The target is a DUF2294 domain-containing protein from an unclassified cyanobacterium: MDTNEVELSRSQIPAFPTREQLESTLSRHVQSLYASLLGQQPDDTTCQLLDTRLAFFLENAITQPERLLFESDRKELAQQVRSSLDEILQPRLQALIEAMVNVSVCDLLTSAQLETRRISIIAILAERPKTNNSPNQQID

The starting binder is a nanobody: QVQLQESGGGLVQAGGSLRLSCAASGNISGIFLMGWYRQAPGKEREFVAGIIEGYEIYADSVKGRFTISRDNAKNTVYLQMNSLKPEDTAVYYCAALDLLRLRQYWGQGTQVTVSS

Modelled complex:
Amino acid sequence: MDTNEVELSRSQIPAFPTREQLESTLSRHVQSLYASLLGQQPDDTTCQLLDTRLAFFLENAITQPERLLFESDRKELAQQVRSSLDEILQPRLQALIEAMVNVSVCDLLTSAQLETRRISIIAILAERPKTNNSPNQQID
Amino acid sequence: QVQLQESGGGLVQAGGSLRLSCAASGNISGIFLMGWYRQAPGKEREFVAGIIEGYEIYADSVKGRFTISRDNAKNTVYLQMNSLKPEDTAVYYCAALDLLRLRQYWGQGTQVTVSS
């Protein structure tokens, strides 16, 4: 009976997210980062956590200046803008991911396709993020 | 630190003109791309015009009506807006991409209202 206050405190501590909740939260934060930095957000952002790897796929994520330069046959300038944005985004992406998954990012790989307006991002994590999923509910 | 100060917004009748200015101050040596975005109520922010190493780029919706220019001595970019339409009504934001400090800066915005 004297332990009820401690047990209530334990039961009120937030549980770890499910994998799906973590993936959704990461997707929203990545879209917010793009919106705040670039003035527009991707049409769609998906995120999948598989063991120690995070994969993001962003649709329509190339900025309008990049698209306009590419369409105007100024591909070298378009690539220069893309490279600059990647340098700006990479430390912010790493910090955002580390804050959300509470583990270190060992590697962060970004690839962009200006023609199709897609960006892919792969983060390699030092260890598996803590999630509140049952073992029988893992996907693929 | 870079600060961007917009000016020149206001109310104008359709077909009229306005000129926006954006003065950049502070540690501006790394600024690579300067330009203008706009955001209408209930819509996403969209690119309007920009200058990168002397090359001017324009969104399709403003080509032929808007002209961007830069005064390098004053570190100021201008947006001359002619033949204004009610669809041009928005808050106009100045933006600067700084490659040395790896940051993008935004102004506070200036309202442009085009009445029918």
């Amino acid at each position: 009976m004297d332990t009820n206050e401690v047990e209530l405190s334990r039961s009120q501590i937030p549980a770890f997210p499910t994998r799906e909740q973590l993936e959704s939260t990461l997707s929203r934060h990545v879209q917010s980062l793009y919106a705040s930095l670039l003035g527009q957000q991707p049409d769609d952002t998906t995120c999948q956590l598989l063991d120690t790897r995070l994969a993001f796929f962003l649709e329509n994520a190339i900025t309008q200046p990049e698209r306009l330069l590419f369409e105007s046959d100024r591909k070298e300038l378009a690539q220069q803008v893309r490279s600059s944005l990647d340098e700006i985004l990479q430390p912010r992406l790493q910090a955002l991911i580390e804050a959300m998954v509470n583990v270190s990012v060992c590697d962060l790989l970004t690839s962009a396709q200006l023609e199709t307006r897609r960006i892919s991002i792969i983060a390699i994590l030092a260890e598996r993020p803590k999630t509140n999923n049952s073992p029988n509910q893992q996907i693929d | 630190q870079v600060q961007l100060q917009e000016s020149g917004g206001g109310l104008v009748q359709a077909g009229g003109s306005l000129r926006l200015s954006c003065a950049a101050s502070g540690n501006i040596s790394g600024i690579f791309l300067m330009g203008w975005y706009r955001q209408a109520p209930g819509k996403e922010r969209e690119f309007v015009a920009g200058i990168i190493e002397g090359y001017e780029i324009y969104a399709d919706s403003v080509k032929g009506r808007f002209t961007i220019s830069r005064d390098n001595a004053k570190n100021t970019v201008y947006l001359q807006m002619n033949s204004l339409k009610p669809e041009d009504t928005a808050v106009y934001y100045c933006a600067a991409l700084d490659l040395l400090r790896l940051r993008q800066y935004w102004g506070q915005g200036t309202q442009v209202t085009v009445s029918s």

The site is largely helical. The binder's framework F47 and CDR2 cover target Q64, P65, L68, L69, R74 and L77, CDR1 meets target Q80, and CDR3 reaches target S84, L85, I88 and R92. Numbering is sequential along each chain, not by an antibody scheme.

All structures and binding changes here are computed, not measured. Each variant is compared with the parent sequence, the best design so far, and mutations always refer to the binder.

Does I57S+Q104I render the binder less effective at binding the target?

Prediction: Yes, less effective, with no reliable pose. In the parent, CDR2's I57 rests on target P65 and L69, while CDR3's Q104 grazes target L37 and L38. Serine may be too small and polar for that hydrophobic patch, though either mutation could be responsible.

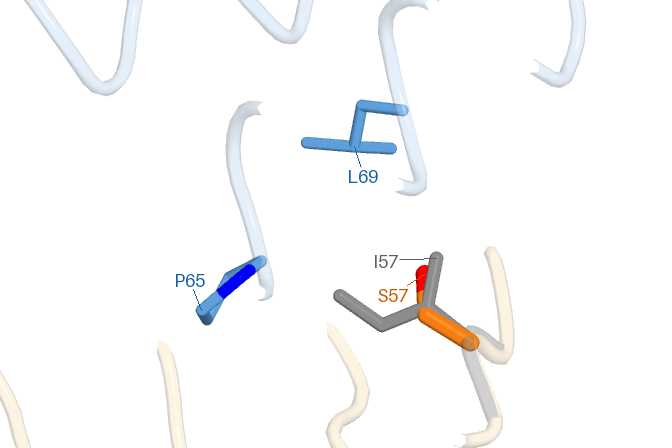
I57S on the parent's pose beside target P65 and L69, with the old side chain gray, the new one orange and target residues blue. Here and below, any dashes link polar atoms that lie close in one sampled model; only those that persist from model to model count as bonds in the text.

Is the E53K variant better, worse or a tie?

Prediction: A tie. In CDR2, E53 only brushes target L77 and Q80. Lysine adds a hydrogen bond to Q80, but an exposed bond competes with water and may be worth little. The parent stays.

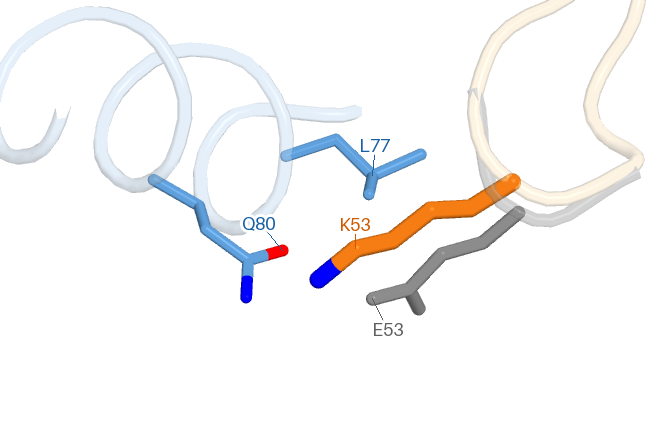
E53K with target L77 and Q80.

Does binding rise after F32L+E53K+L97Q?

Prediction: No, it falls, and the binder cannot be placed with confidence. The parent has CDR1's F32 against target Q80 and CDR3's L97 against target L85. Changing both hydrophobic contacts alongside position 53 may remove too much support, but the effects cannot be separated.

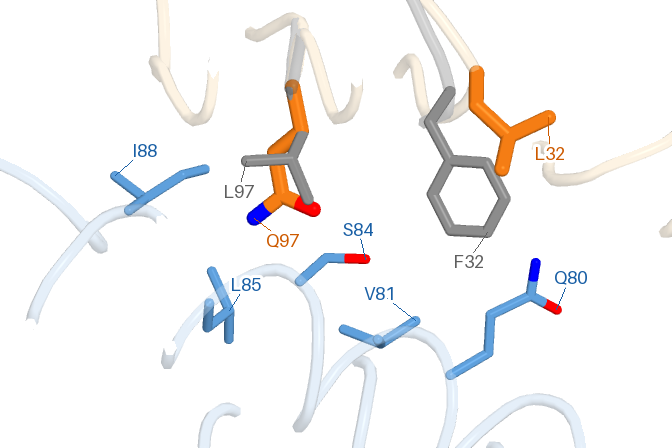
L97Q and F32L on the parent's pose, with target Q80, V81, S84, L85 and I88.

What does L99I do to the binder's affinity for the target?

Prediction: It lowers it, leaving the pose uncertain. CDR3's L99 lies against target S84. Isoleucine is equally large and hydrophobic but branches nearer the backbone, so shape probably matters here.

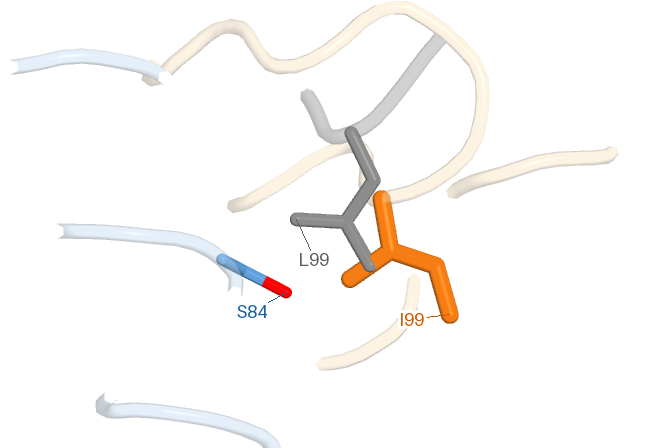
L99I beside target S84.

What happens to affinity when L97Q+L102A is introduced?

Prediction: Affinity rises, and this variant becomes the parent. Position 97 trades contact with target L85 for a hydrogen bond to S84. Also in CDR3, L102 touched target I88 and bonded to R92 through its backbone, whereas alanine sits against E87. Binder Y55 and W106 gain hydrogen bonds to target S72 and the L37 backbone, respectively. The smaller residue may let the loop settle differently, but neither mutation can claim the gain alone.

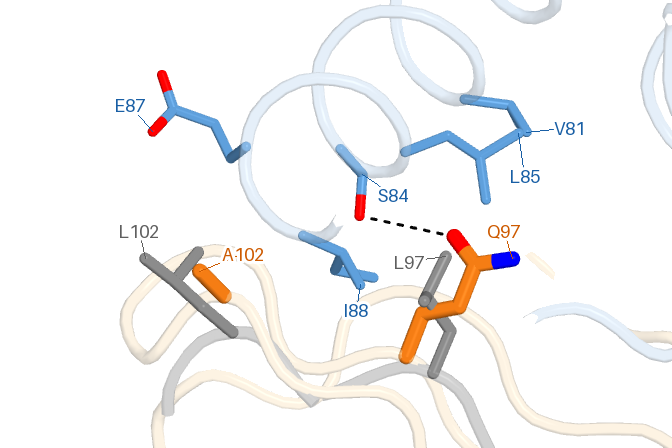
L97Q and L102A with target V81, S84, L85, E87 and I88.

Does Q104H make the binder less effective?

Prediction: No, more effective, and H104 is carried forward. Glutamine only skimmed the target, while histidine lies against target L38 and G39 and hydrogen-bonds to the L38 backbone. A flat, polar ring seems well suited to doing both.

The pose also shifts. Binder L33 meets target P65, and binder L99 moves from target S84 to L85. Binder Q97 loses its bond to target S84, and A102 leaves target E87.

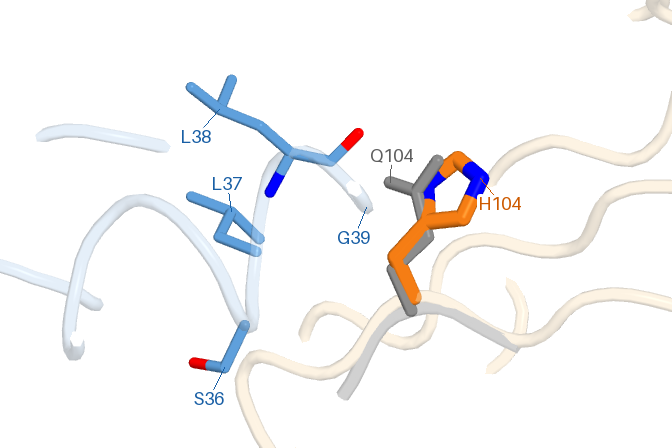
Q104H with target S36, L37, L38 and G39, the old binder laid onto the new pose.

Which tag fits L99T+R103W: better, worse or tie?

Prediction: Worse by a wide margin, with no dependable pose. Threonine replaces the leucine resting on target L85 and, like isoleucine, branches near the backbone. Tryptophan adds bulk in CDR3 where R103 scarcely reached target S36 and L37. Either could disrupt the fit.

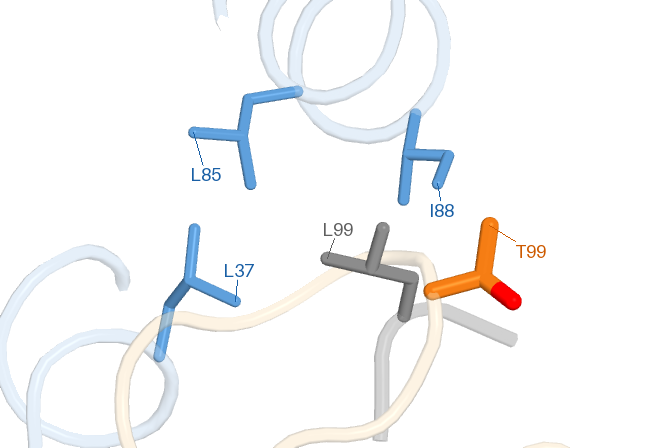
L99T on the parent's pose, with target L37, L85 and I88.

Does binding go up after I57R+Q97Y?

Prediction: No, it falls. In the parent, I57 covers target P65, L68 and L69, and Q97 now bonds to the target's L37 backbone. The variant docks differently, with R57 bonding to target N102 and the A99 backbone, and Y97 against target A95. A charged residue plausibly suits the original hydrophobic patch poorly, though tyrosine may also contribute.

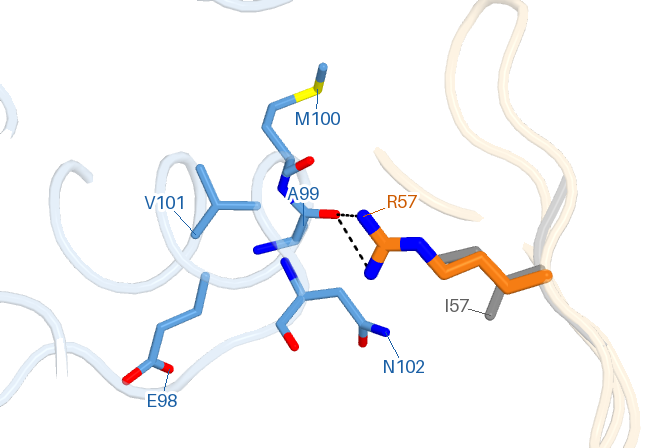
I57R with target E98, A99, M100, V101 and N102, the old binder laid onto the new pose.

What does F32L+A59V do to affinity?

Prediction: It raises it, and both mutations join the parent. Leucine at 32 keeps the contact that phenylalanine now makes with target V81. In CDR2, A59 grazed target L68, and valine lightly touches Q64 as well. These small differences do not explain the gain.

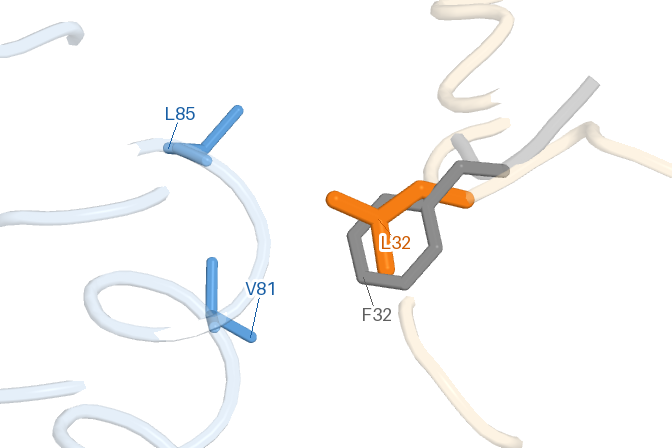
F32L with target V81 and L85.

What happens to affinity when A102L is introduced?

Prediction: Affinity falls sharply. Alanine now rests on target R92. Leucine reaches more widely, touching target L37, I88, L89 and R92 and bonding through its backbone to S36, while binder H104 gains a bond to the target's G39 backbone.

However, binder Y55 leaves target S72, Q97 loses its bond to target L37, and L99 leaves target L85. The larger side chain appears to gain local contacts at the expense of the overall fit.

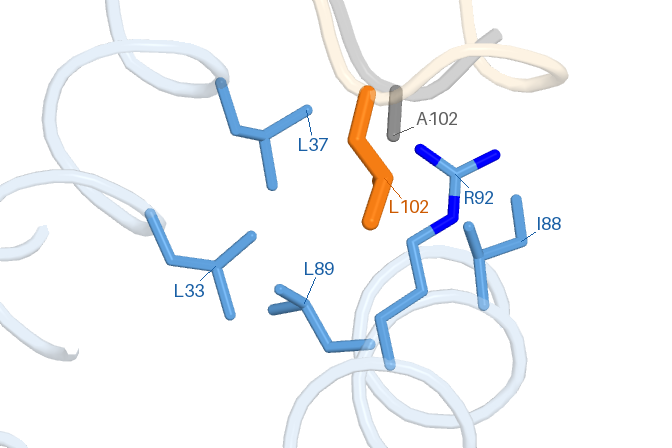
A102L with target L33, L37, I88, L89 and R92.

Does I52V+E53K leave the binder less effective?

Prediction: Yes, much less. In CDR2, I52 lightly touches target P65, L69, L77 and V81, and the shorter valine no longer reaches P65. Lysine only skims target L77 and Q80, where glutamate sat firmly on L77. Binder Y55 and I57 also lose target S72 and L68, respectively. Since E53K alone was neutral earlier, suspicion falls on valine, although the parent has since changed.

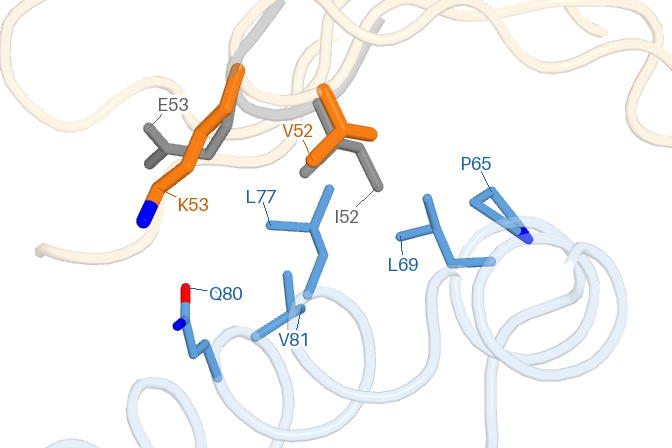
I52V and E53K with target P65, L69, L77, Q80 and V81.

Is E53K+Y55E+E56T better, worse or a tie?

Prediction: Better, and all three CDR2 mutations are kept. Y55 lay across target L69, S72, R74 and L77. Glutamate retains L77 and forms a salt bridge with R74. T56 bonds to R74 through its backbone, where E56 had no steady contact. K53 extends along target L77, Q80 and V81 and hydrogen-bonds to S84.

Elsewhere, binder I52 settles on target V81, L32 moves from target V81 to L85, and framework R45 gains a backbone bond to target Q64. Charge pairing with R74 is a plausible benefit, but no mutation is isolated.

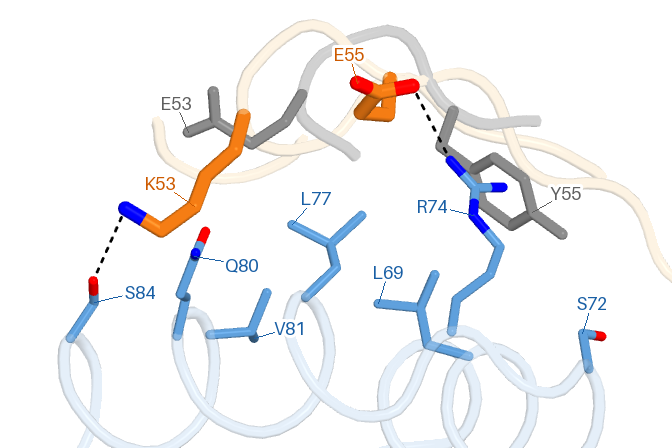
Y55E and E53K with target L69, S72, R74, L77, Q80, V81 and S84.

Does binding rise after K53D+V59A+A102L?

Prediction: No, it falls steeply, and no trustworthy pose emerges. Aspartate is probably too short to copy lysine's reach from target L77 to S84, and V59A trims a faint contact with target L68. A102L was already costly alone and might account for much of the loss.

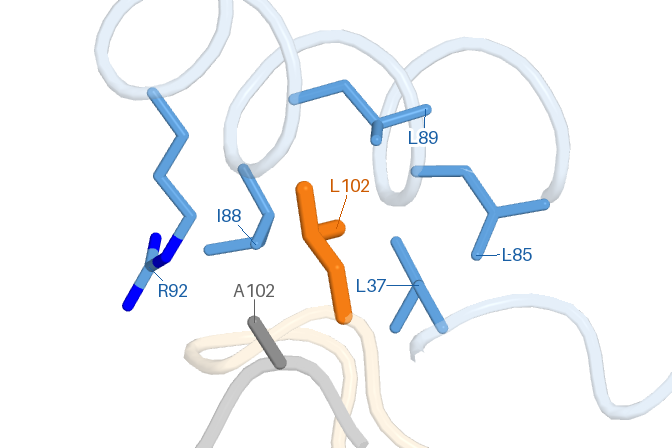
A102L on the parent's pose, with target L37, L85, I88, L89 and R92.

What does Y58W do to affinity?

Prediction: Nothing meaningful; affinity holds steady and the parent stays. Either ring at this CDR2 position just brushes target L68, so the larger one apparently finds little more to cover.

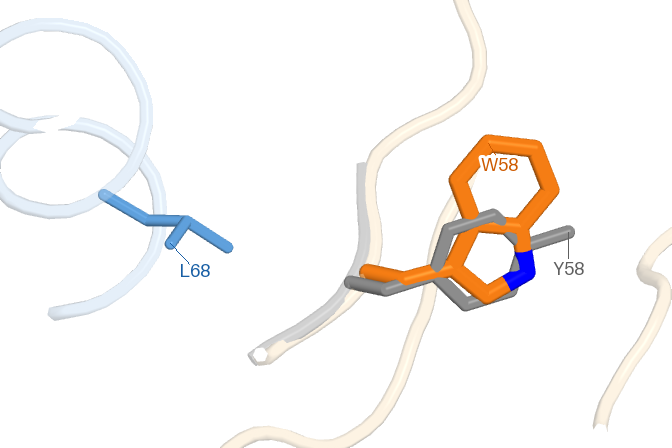
Y58W beside target L68.

What happens to affinity with E55Y+R103S?

Prediction: Affinity drops a long way. Tyrosine touches target R74 and L77 but cannot form the salt bridge. Serine, like arginine, only grazes target S36 and L37. Binder I52 gains target L69, but K53 loses target Q80 and V81, and R45 loses its bond to target Q64. The missing charge pair is the likelier cause, though R103S is not ruled out.

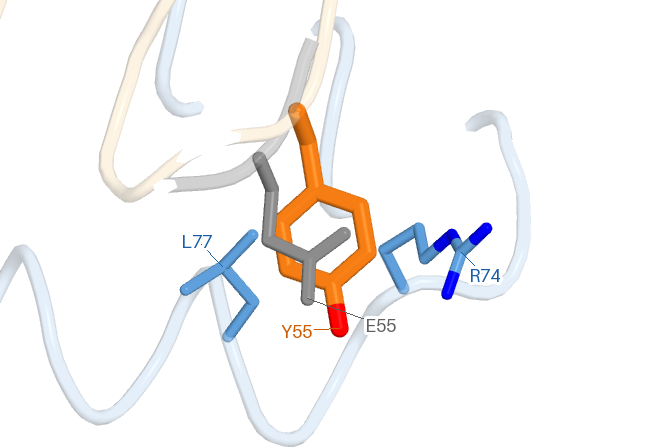
E55Y with target R74 and L77.

Does I57V+A102V+H104S render the binder less effective?

Prediction: Yes, far less. V57 keeps target L68 and L69 but loses P65. V102 adds target L37 and I88 to its R92 contact, recalling the bulkier leucine. S104 keeps the backbone bond to target S36 and bonds to the L37 and G39 backbones, but gives up the ring's packing against L38 and G39. The added bonds seem not to compensate, and any of the three mutations may share the blame.

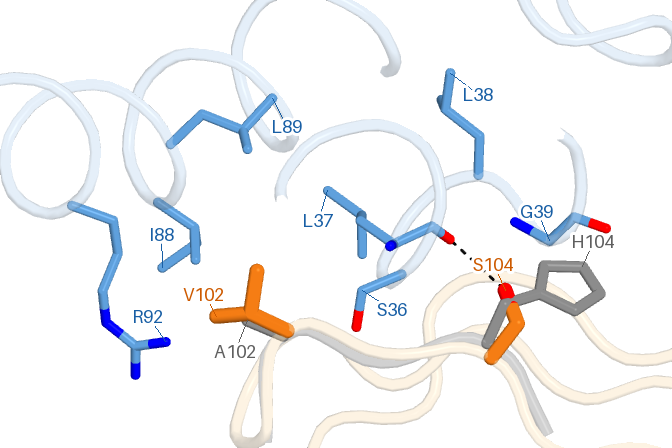
A102V and H104S with target S36, L37, L38, G39, I88, L89 and R92.

The best design carries F32L+E53K+Y55E+E56T+A59V+L97Q+L102A+Q104H. It has a confidently modelled interface and is predicted to bind far better than the start: QVQLQESGGGLVQAGGSLRLSCAASGNISGILLMGWYRQAPGKEREFVAGIIKGETIYVDSVKGRFTISRDNAKNTVYLQMNSLKPEDTAVYYCAAQDLLRARHYWGQGTQVTVSS

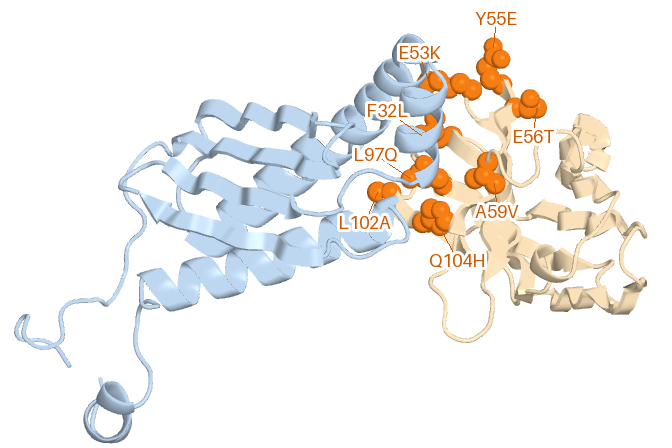
The final complex, with the target pale blue, the binder pale orange and side chains that differ from the start as orange spheres.

What does this target want from a binder?

The predictions favor a hydrophobic center, with binder L33, F47 and I57 over target P65, L68 and L69, and binder L32, I52 and L99 along target V81, S84, L85 and I88. Around it, they favor an acid at 55 and the backbone of T56 facing target R74, and a long lysine at 53 reaching target S84. Framework R45 and F47 make backbone bonds to target Q64. In CDR3, they favor glutamine at 97 bonding to the target's L37 backbone, a small alanine at 102 beside target R92, and histidine at 104 against target L38 and G39.

They argue against bulk at 102 and early branching at 99. Shortening 52 or 57, or making 57 polar, also looks unfavorable, though that evidence comes from combined mutations. Context matters throughout: F32L, E53K and L97Q lose together on the starting sequence, yet all appear in the best design. Extra contacts are worth pursuing only when the rest of the modelled interface stays seated.